# Fitting a minibinder to a TonB C-terminal domain

An exposed stretch of beta sheet poses a mixed chemical problem: a binder must cover greasy side chains while accommodating the charges and backbone groups among them. Here the sheet belongs to a TonB C-terminal domain-containing protein from Opitutus sp. ER46. Every structure and binding outcome below is computed rather than measured.

Target sequence: MQFVAQFGRKQNVPDEVELGRRRAELKRERGDAPATVVYRTEPTYPIDLRRVGGAGEATVNVSVDASGRPTAVRCVAASHPLMARAAEAAVLEWRFAPALRAGVPVASELVVPLMFSDPEAIVGR

Starting minibinder: SSELFRVLKAILSAMPNVDPKNVENAVKAVRMIRDIAKAAAKGDKAEAKENAEKLRSFVKKNFPDVEPEFIDEKIDEAVEYIDQ

Folding the sequences together gives this model.
Amino acid sequence: MQFVAQFGRKQNVPDEVELGRRRAELKRERGDAPATVVYRTEPTYPIDLRRVGGAGEATVNVSVDASGRPTAVRCVAASHPLMARAAEAAVLEWRFAPALRAGVPVASELVVPLMFSDPEAIVGR
Amino acid sequence: SSELFRVLKAILSAMPNVDPKNVENAVKAVRMIRDIAKAAAKGDKAEAKENAEKLRSFVKKNFPDVEPEFIDEKIDEAVEYIDQ
């Protein structure tokens, strides 16, 4: 991964930005908004799984307080327990915009998915 | 390919933040995305495309806030990269 940081961290917005922007504008007019990710990191592919490799996934439930900080993380599904741990570690580093209710920041929960790509399989492309 | 992975991540990132009561659908969607990546890595183009079509239908049925045109475009891109 060479860009990013830098790398793929460049969490680029999809080409449907305009449609997503219009939906967000309508919800903000009511003063309601869900919590959203504003800074994310990629999970570390578990070293002990690199011998077998392959794509994997994890889904994490995260509690976000009214200031946008993760207060609890719990992986609810993963391809492997080691991926669950890596996903939880990554999400603890993320930062969020808090949910809004009638314009007021509130604590909330959201579910965030993560995908794991085997570094060795990527290099060979 | 890295292009396929970028498209799959775009689908993942464009799905709305999921209400915790819909966790099952979120898990199923990301597993379908994983299955596309696994099949493509094995070179099984038919399986990868079949899994991509399953994801298209699943998102349209279970995530109505995702624009149908968006998911159609991204799945079509994924299928194109699978054939490369």

The binder meets the target with two helices and their connecting loop. Each mutant is made from, and compared with, the best design so far, called the template.

## The helices

Could you help me understand how V to H at position 27 affects recognition?

Predicted recognition suffers. In the second helix, V27 rests against the target's T59 and A77, whereas the mutant finds no reliable placement. A larger, polar ring probably fits poorly there.

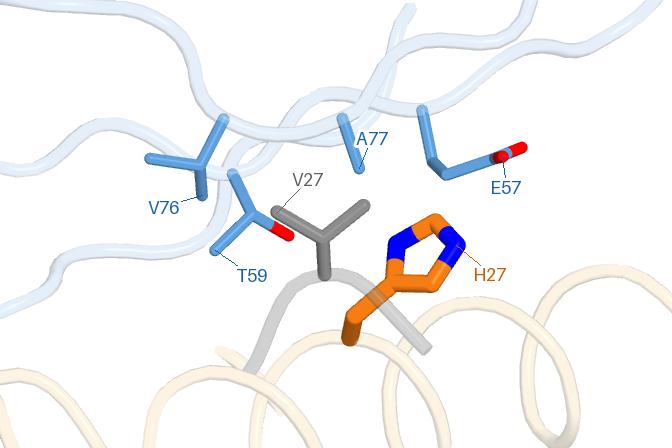
V to H at position 27 near target T59 and A77, with the old side chain gray, the new one orange and the target's residues blue. Only one of the repeated predictions is pictured each time, with dashes for its possible hydrogen bonds; some don't hold up in repeat predictions, and the text doesn't count them.

K to R at position 38: good idea or bad for binding?

Good idea: predicted affinity rises sharply, and this becomes the template. In the second helix, K38 merely leans on the target's A55, but arginine hydrogen-bonds to its backbone, plausibly helped by a broader set of donors. The binder's R34 also gains a hydrogen bond to target S79.

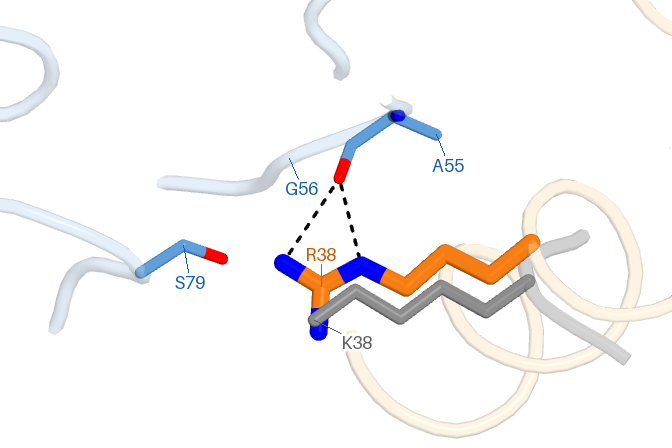
K to R at position 38, with target A55, G56 and S79.

Should I worry that R to D at position 6 might wreck binding?

No, predicted binding is about the same, and the template stays. The pose shifts, but neither side chain at this first-helix position keeps steady contact with the target.

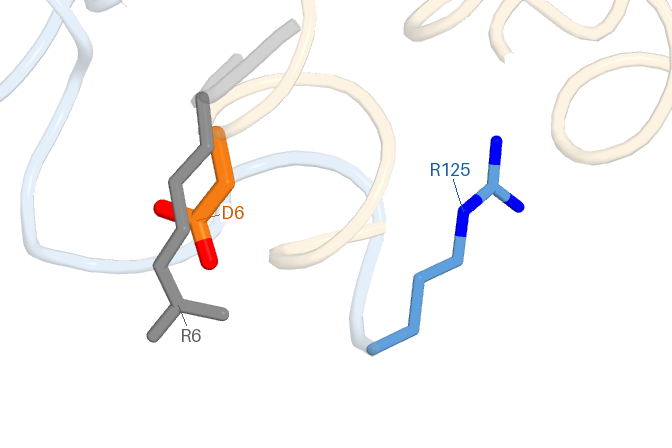
R to D at position 6, with target R125.

Weaker or stronger with R to Y at position 34?

Much weaker, by prediction. From the second helix, R34 lies along the target's A55, G56 and E57, forming a salt bridge with E57 and a hydrogen bond with S79. Tyrosine cannot supply that charge, and no dependable pose emerges.

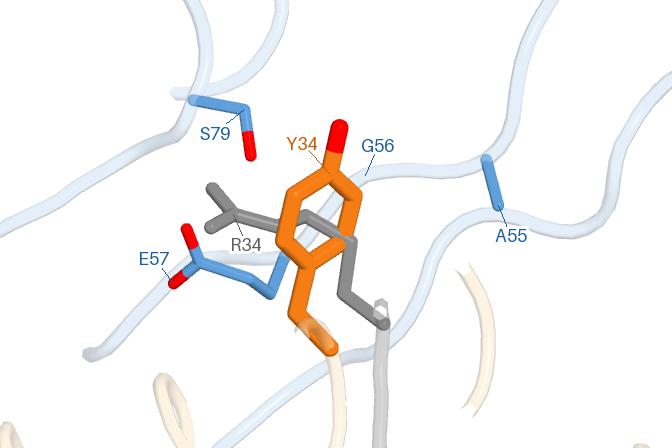
R to Y at position 34, with target E57 and S79.

What does I to V at position 33 do to recognition?

Predicted recognition looks essentially the same, so I33 stays. Both side chains reach the target's M115 from the second helix, suggesting that the extra carbon matters little.

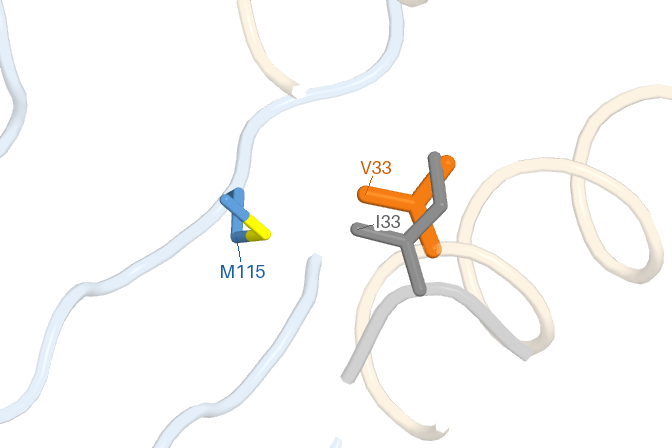
I to V at position 33, with target M115.

## The connecting loop and its surroundings

V to T at position 18 with R to K at position 31: good idea or bad?

Bad idea; predicted binding drops. In the loop, V18 sits against the target's P34 and L110, while the more polar threonine only grazes L110. On the second helix, lysine still touches target E57 but loses arginine's salt bridge. Either change could be responsible.

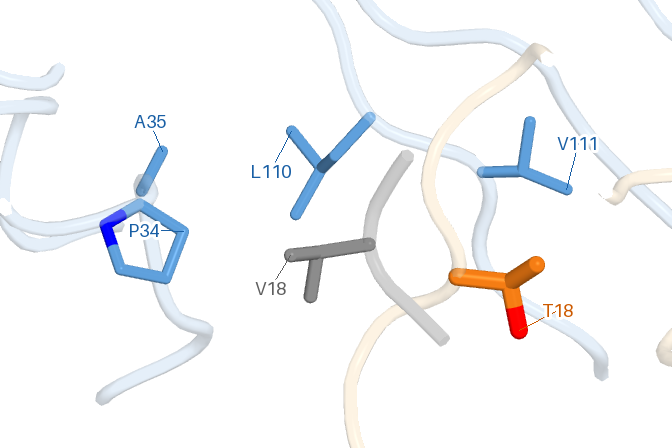
V to T at position 18, with target P34 and L110.

Might P to Q at position 16, with V to I at position 66, wreck binding?

No, the pair is predicted to enhance it, and both enter the template. In the loop, P16 has no lasting target contact, whereas glutamine meets the target's V37 and W94 and hydrogen-bonds to the backbone of P113. Position 66 makes no steady contact either way. Glutamine's reach and amide offer a likely explanation, though neither change is tested alone.

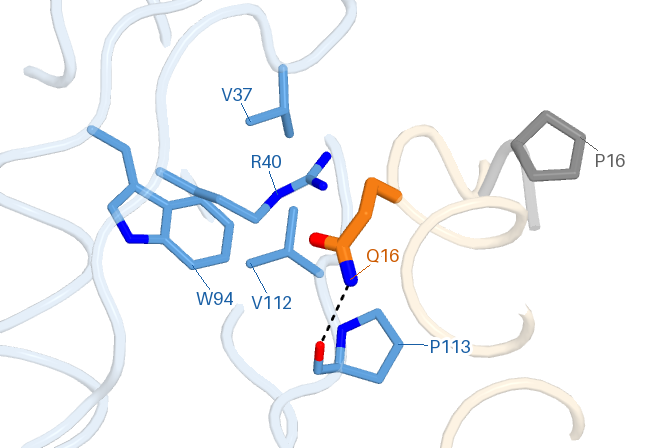
P to Q at position 16, the old binder laid onto the new pose, with target V37, W94 and P113.

Weaker or stronger with L to D at position 8 and R to G at position 31?

Far weaker in the prediction, with no convincing pose. The first helix's L8 only brushes target M115, while R31 forms a salt bridge with target E57. Glycine removes that bridge and may loosen the helix, but the aspartate could also contribute.

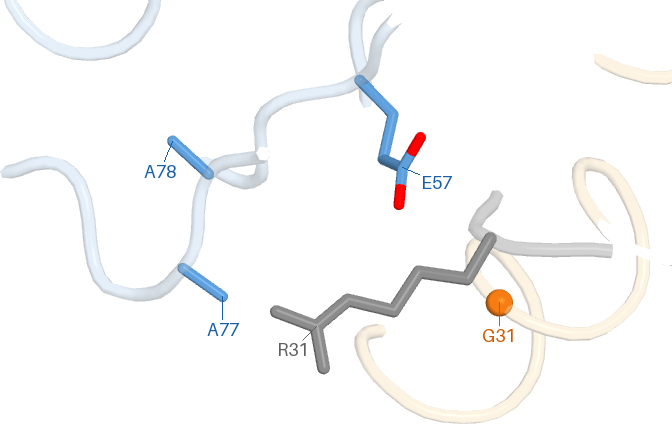
R to G at position 31, with target E57, A77 and A78.

How does D to F at position 19 affect recognition?

Predicted recognition is little altered, and the template stays. This loop aspartate hardly reaches the target's V111, while phenylalanine settles on its P34 and L110. However, the pose shifts and the binder's V18 loses its backbone hydrogen bond with V111, so gains and losses may cancel.

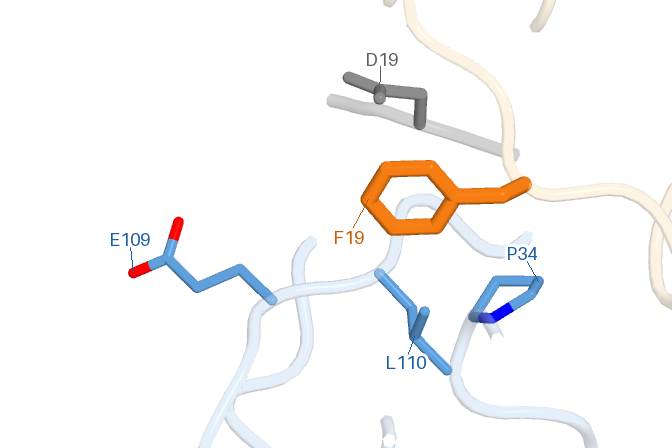
D to F at position 19, with target P34 and L110.

## Around the target's E57

Is R to H at position 34 a good idea for binding?

Bad idea; predicted binding plunges, and the pose becomes uncertain. Histidine is shorter and mostly neutral. Like tyrosine, it probably cannot replace arginine's links to the target's E57 and S79.

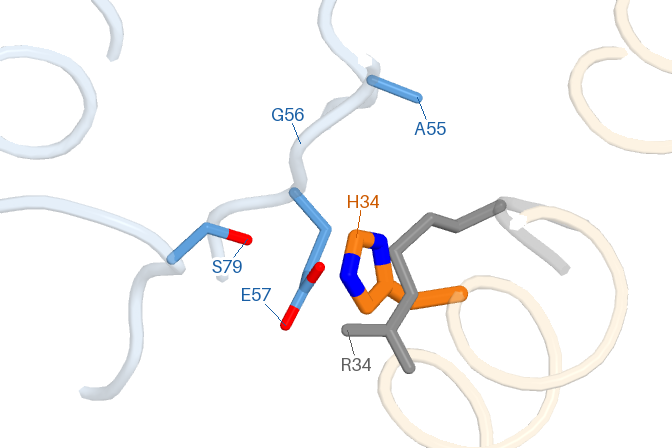
R to H at position 34, with target E57 and S79.

I'm worried about R to Y at position 31. Should I be?

Yes, binding is predicted to worsen greatly, with no trustworthy pose. This lone change shows that position 31 matters, probably because a neutral ring cannot form arginine's salt bridge with target E57.

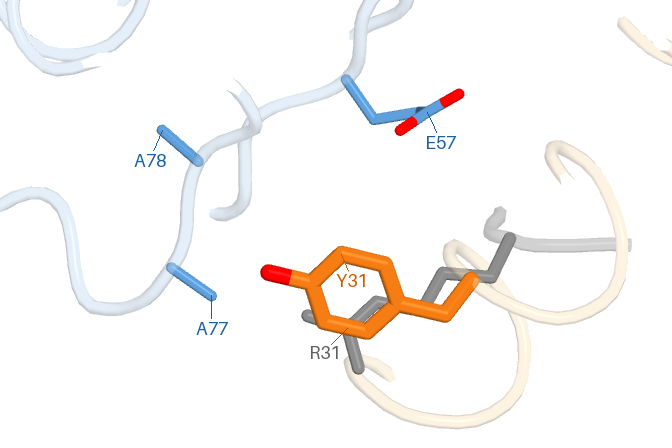
R to Y at position 31, with target E57, A77 and A78.

Weaker or stronger with L to N at position 8 and R to A at position 31?

Much weaker, as modelled. Asparagine sits more fully against target M115 than leucine does, but alanine loses hold of target E57, and the binder's R34 loses its bond to target S79. The missing salt bridge fits the other results at position 31, although the two effects cannot be separated.

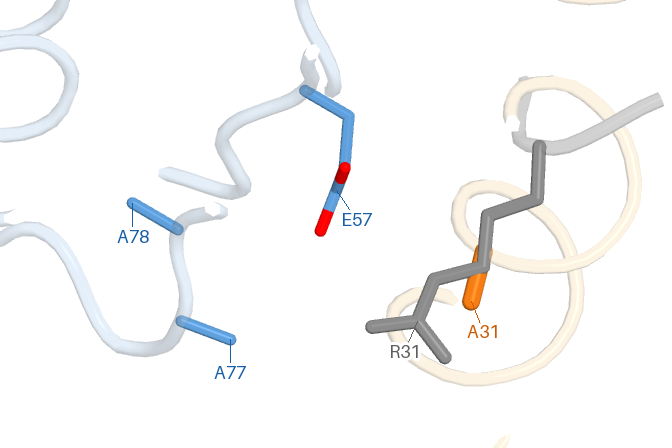
R to A at position 31, with target E57, A77 and A78.

What happens to recognition with V to M at position 30?

Predicted recognition suffers badly. From the second helix, V30 touches the target's E57 and P113. Methionine keeps these and adds M115, while the binder's P20 leaves target V111. The longer side chain may crowd the interface.

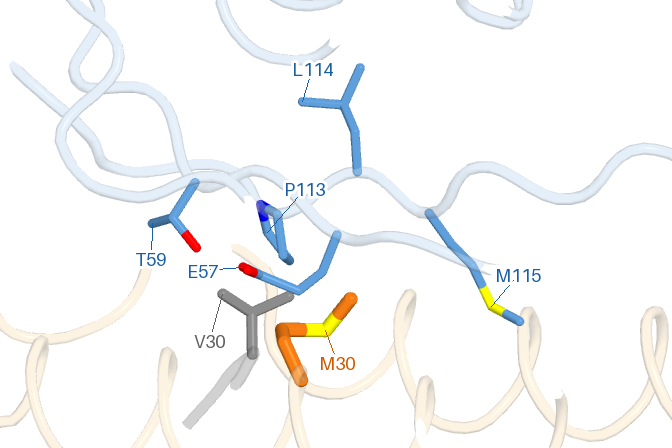
V to M at position 30, with target E57, P113 and M115.

## The target's V111 strand and nearby loop

V to T at position 23: good idea or bad?

Bad idea; predicted binding falls steeply. Both side chains touch target V111 from the second helix, but the pose shifts, and the binder's L12 loses the target's P113 and L114. A hydroxyl is probably unwelcome at this greasy contact.

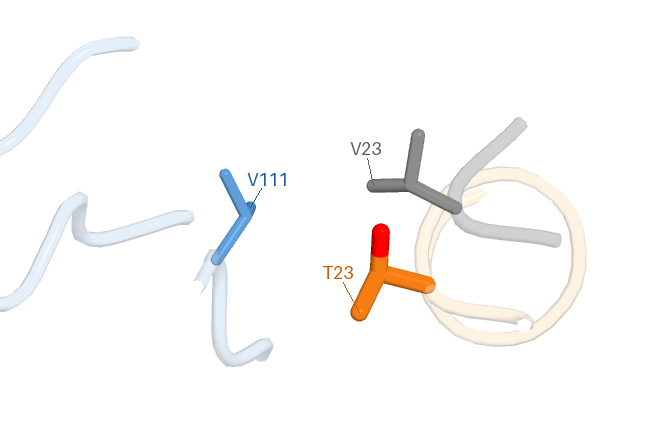
V to T at position 23, the old binder laid onto the new pose, with target V111.

Could S to E at position 13 wreck binding?

No, it is expected to enhance it, and this becomes the template. In the first helix, serine's hydrogen bond to target R40 gives way to a salt bridge, and the binder's Q16 also bonds to R40. These gains apparently outweigh the like charge of target E42 nearby.

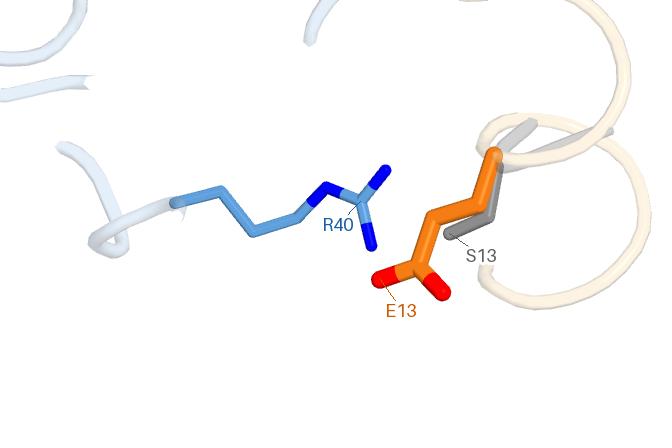
S to E at position 13, with target R40.

Weaker or stronger with K to W at position 9?

Far weaker, the prediction says. Tryptophan on the first helix covers the target's F7, R40 and M115, but gives up lysine's salt bridge with E42, and the pose shifts. Added greasy contact seems a poor substitute for the charge pair.

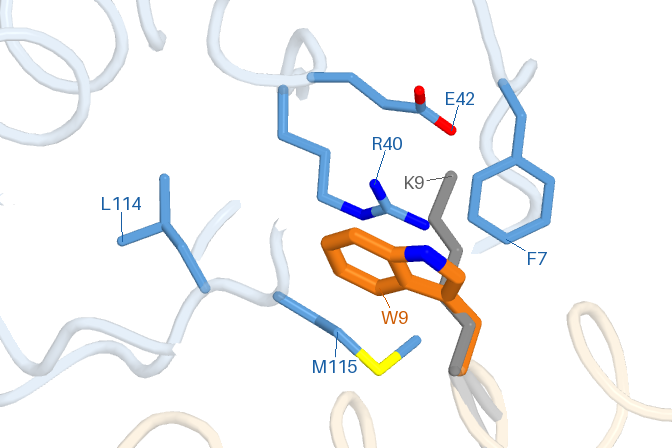
K to W at position 9, with target F7, R40, E42 and M115.

Can you explain the effect of V to P at position 30 on recognition?

Predicted recognition suffers. Proline keeps valine's contacts with the target's E57 and P113, but the binder's V18 loses its backbone bond to target V111. Lacking an amide hydrogen, proline may distort the helix and displace the loop.

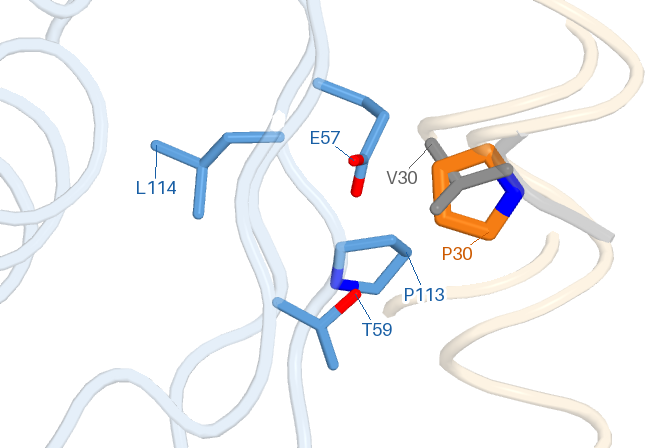
V to P at position 30, with target E57 and P113.

P to Q at position 20: good idea or bad?

Bad idea; computed binding drops a long way. P20 nestles against the target's E109, L110 and V111. Glutamine trades this for a hydrogen bond to target N61, and the backbone bond from binder V18 to target V111 disappears. Proline's rigid ring probably keeps the loop aligned.

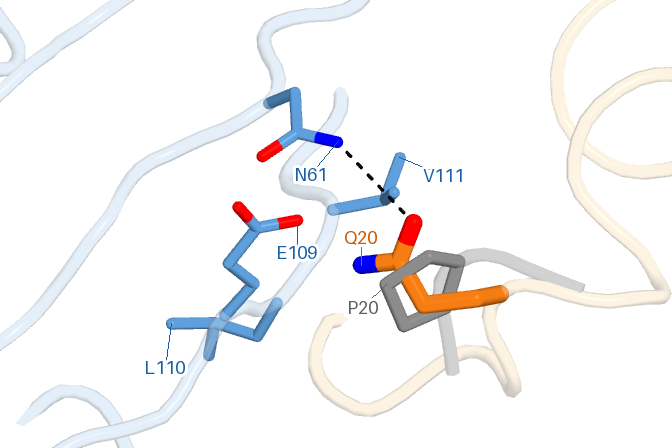
P to Q at position 20, with target N61, E109, L110 and V111.

Should I worry about V to A at position 30?

No, it seems to leave predicted binding alone, and V30 stays. Alanine loses target P113 but still touches E57. Shrinking this side chain appears more tolerable than lengthening it or introducing proline.

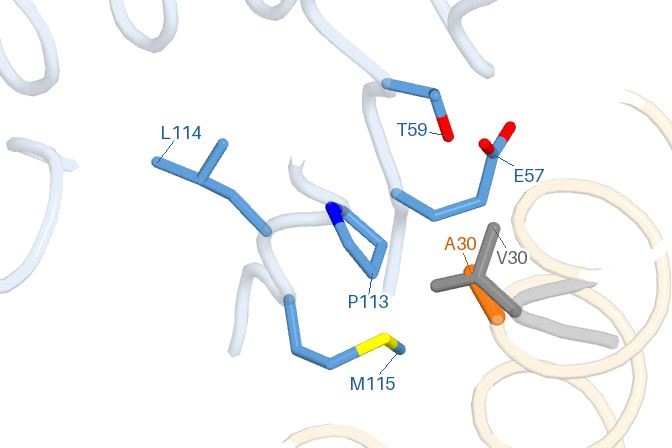
V to A at position 30, with target E57 and P113.

## The whole interface

The best design carries S to E at position 13, P to Q at position 16, K to R at position 38 and V to I at position 66. It is predicted to bind far better than the start, with a confidently modelled interface.

Final sequence: SSELFRVLKAILEAMQNVDPKNVENAVKAVRMIRDIARAAAKGDKAEAKENAEKLRSFVKKNFPDIEPEFIDEKIDEAVEYIDQ

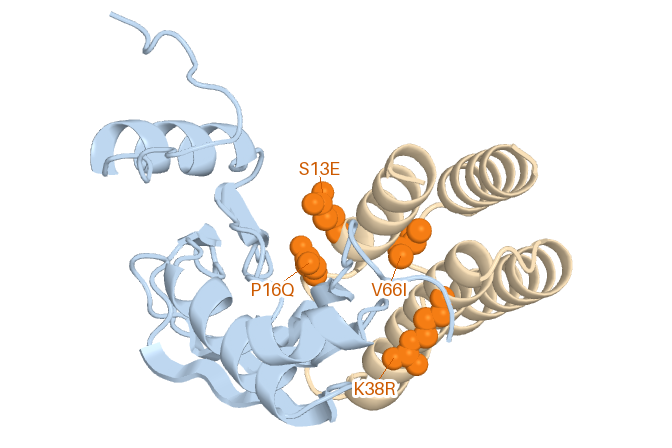
The final complex, with the target pale blue, the binder pale orange and side chains that differ from the start as orange spheres.

The predictions favor matched charges around a compact, greasy centre. The binder's R31 and R34 pair with target E57, K9 with target E42, and E13 with target R40. Long hydrogen-bond donors suit exposed backbone, with binder R38 reaching target A55 and binder Q16 reaching target P113.

Between these, the favored binder has nonpolar side chains at positions 12, 23, 27, 30 and 33, and a loop in which P20 and the V18 backbone meet target V111. The predictions argue against rings in place of the salt-bridging residues, polar side chains at positions 23 and 27, extra length or proline at position 30, and giving up the proline at position 20.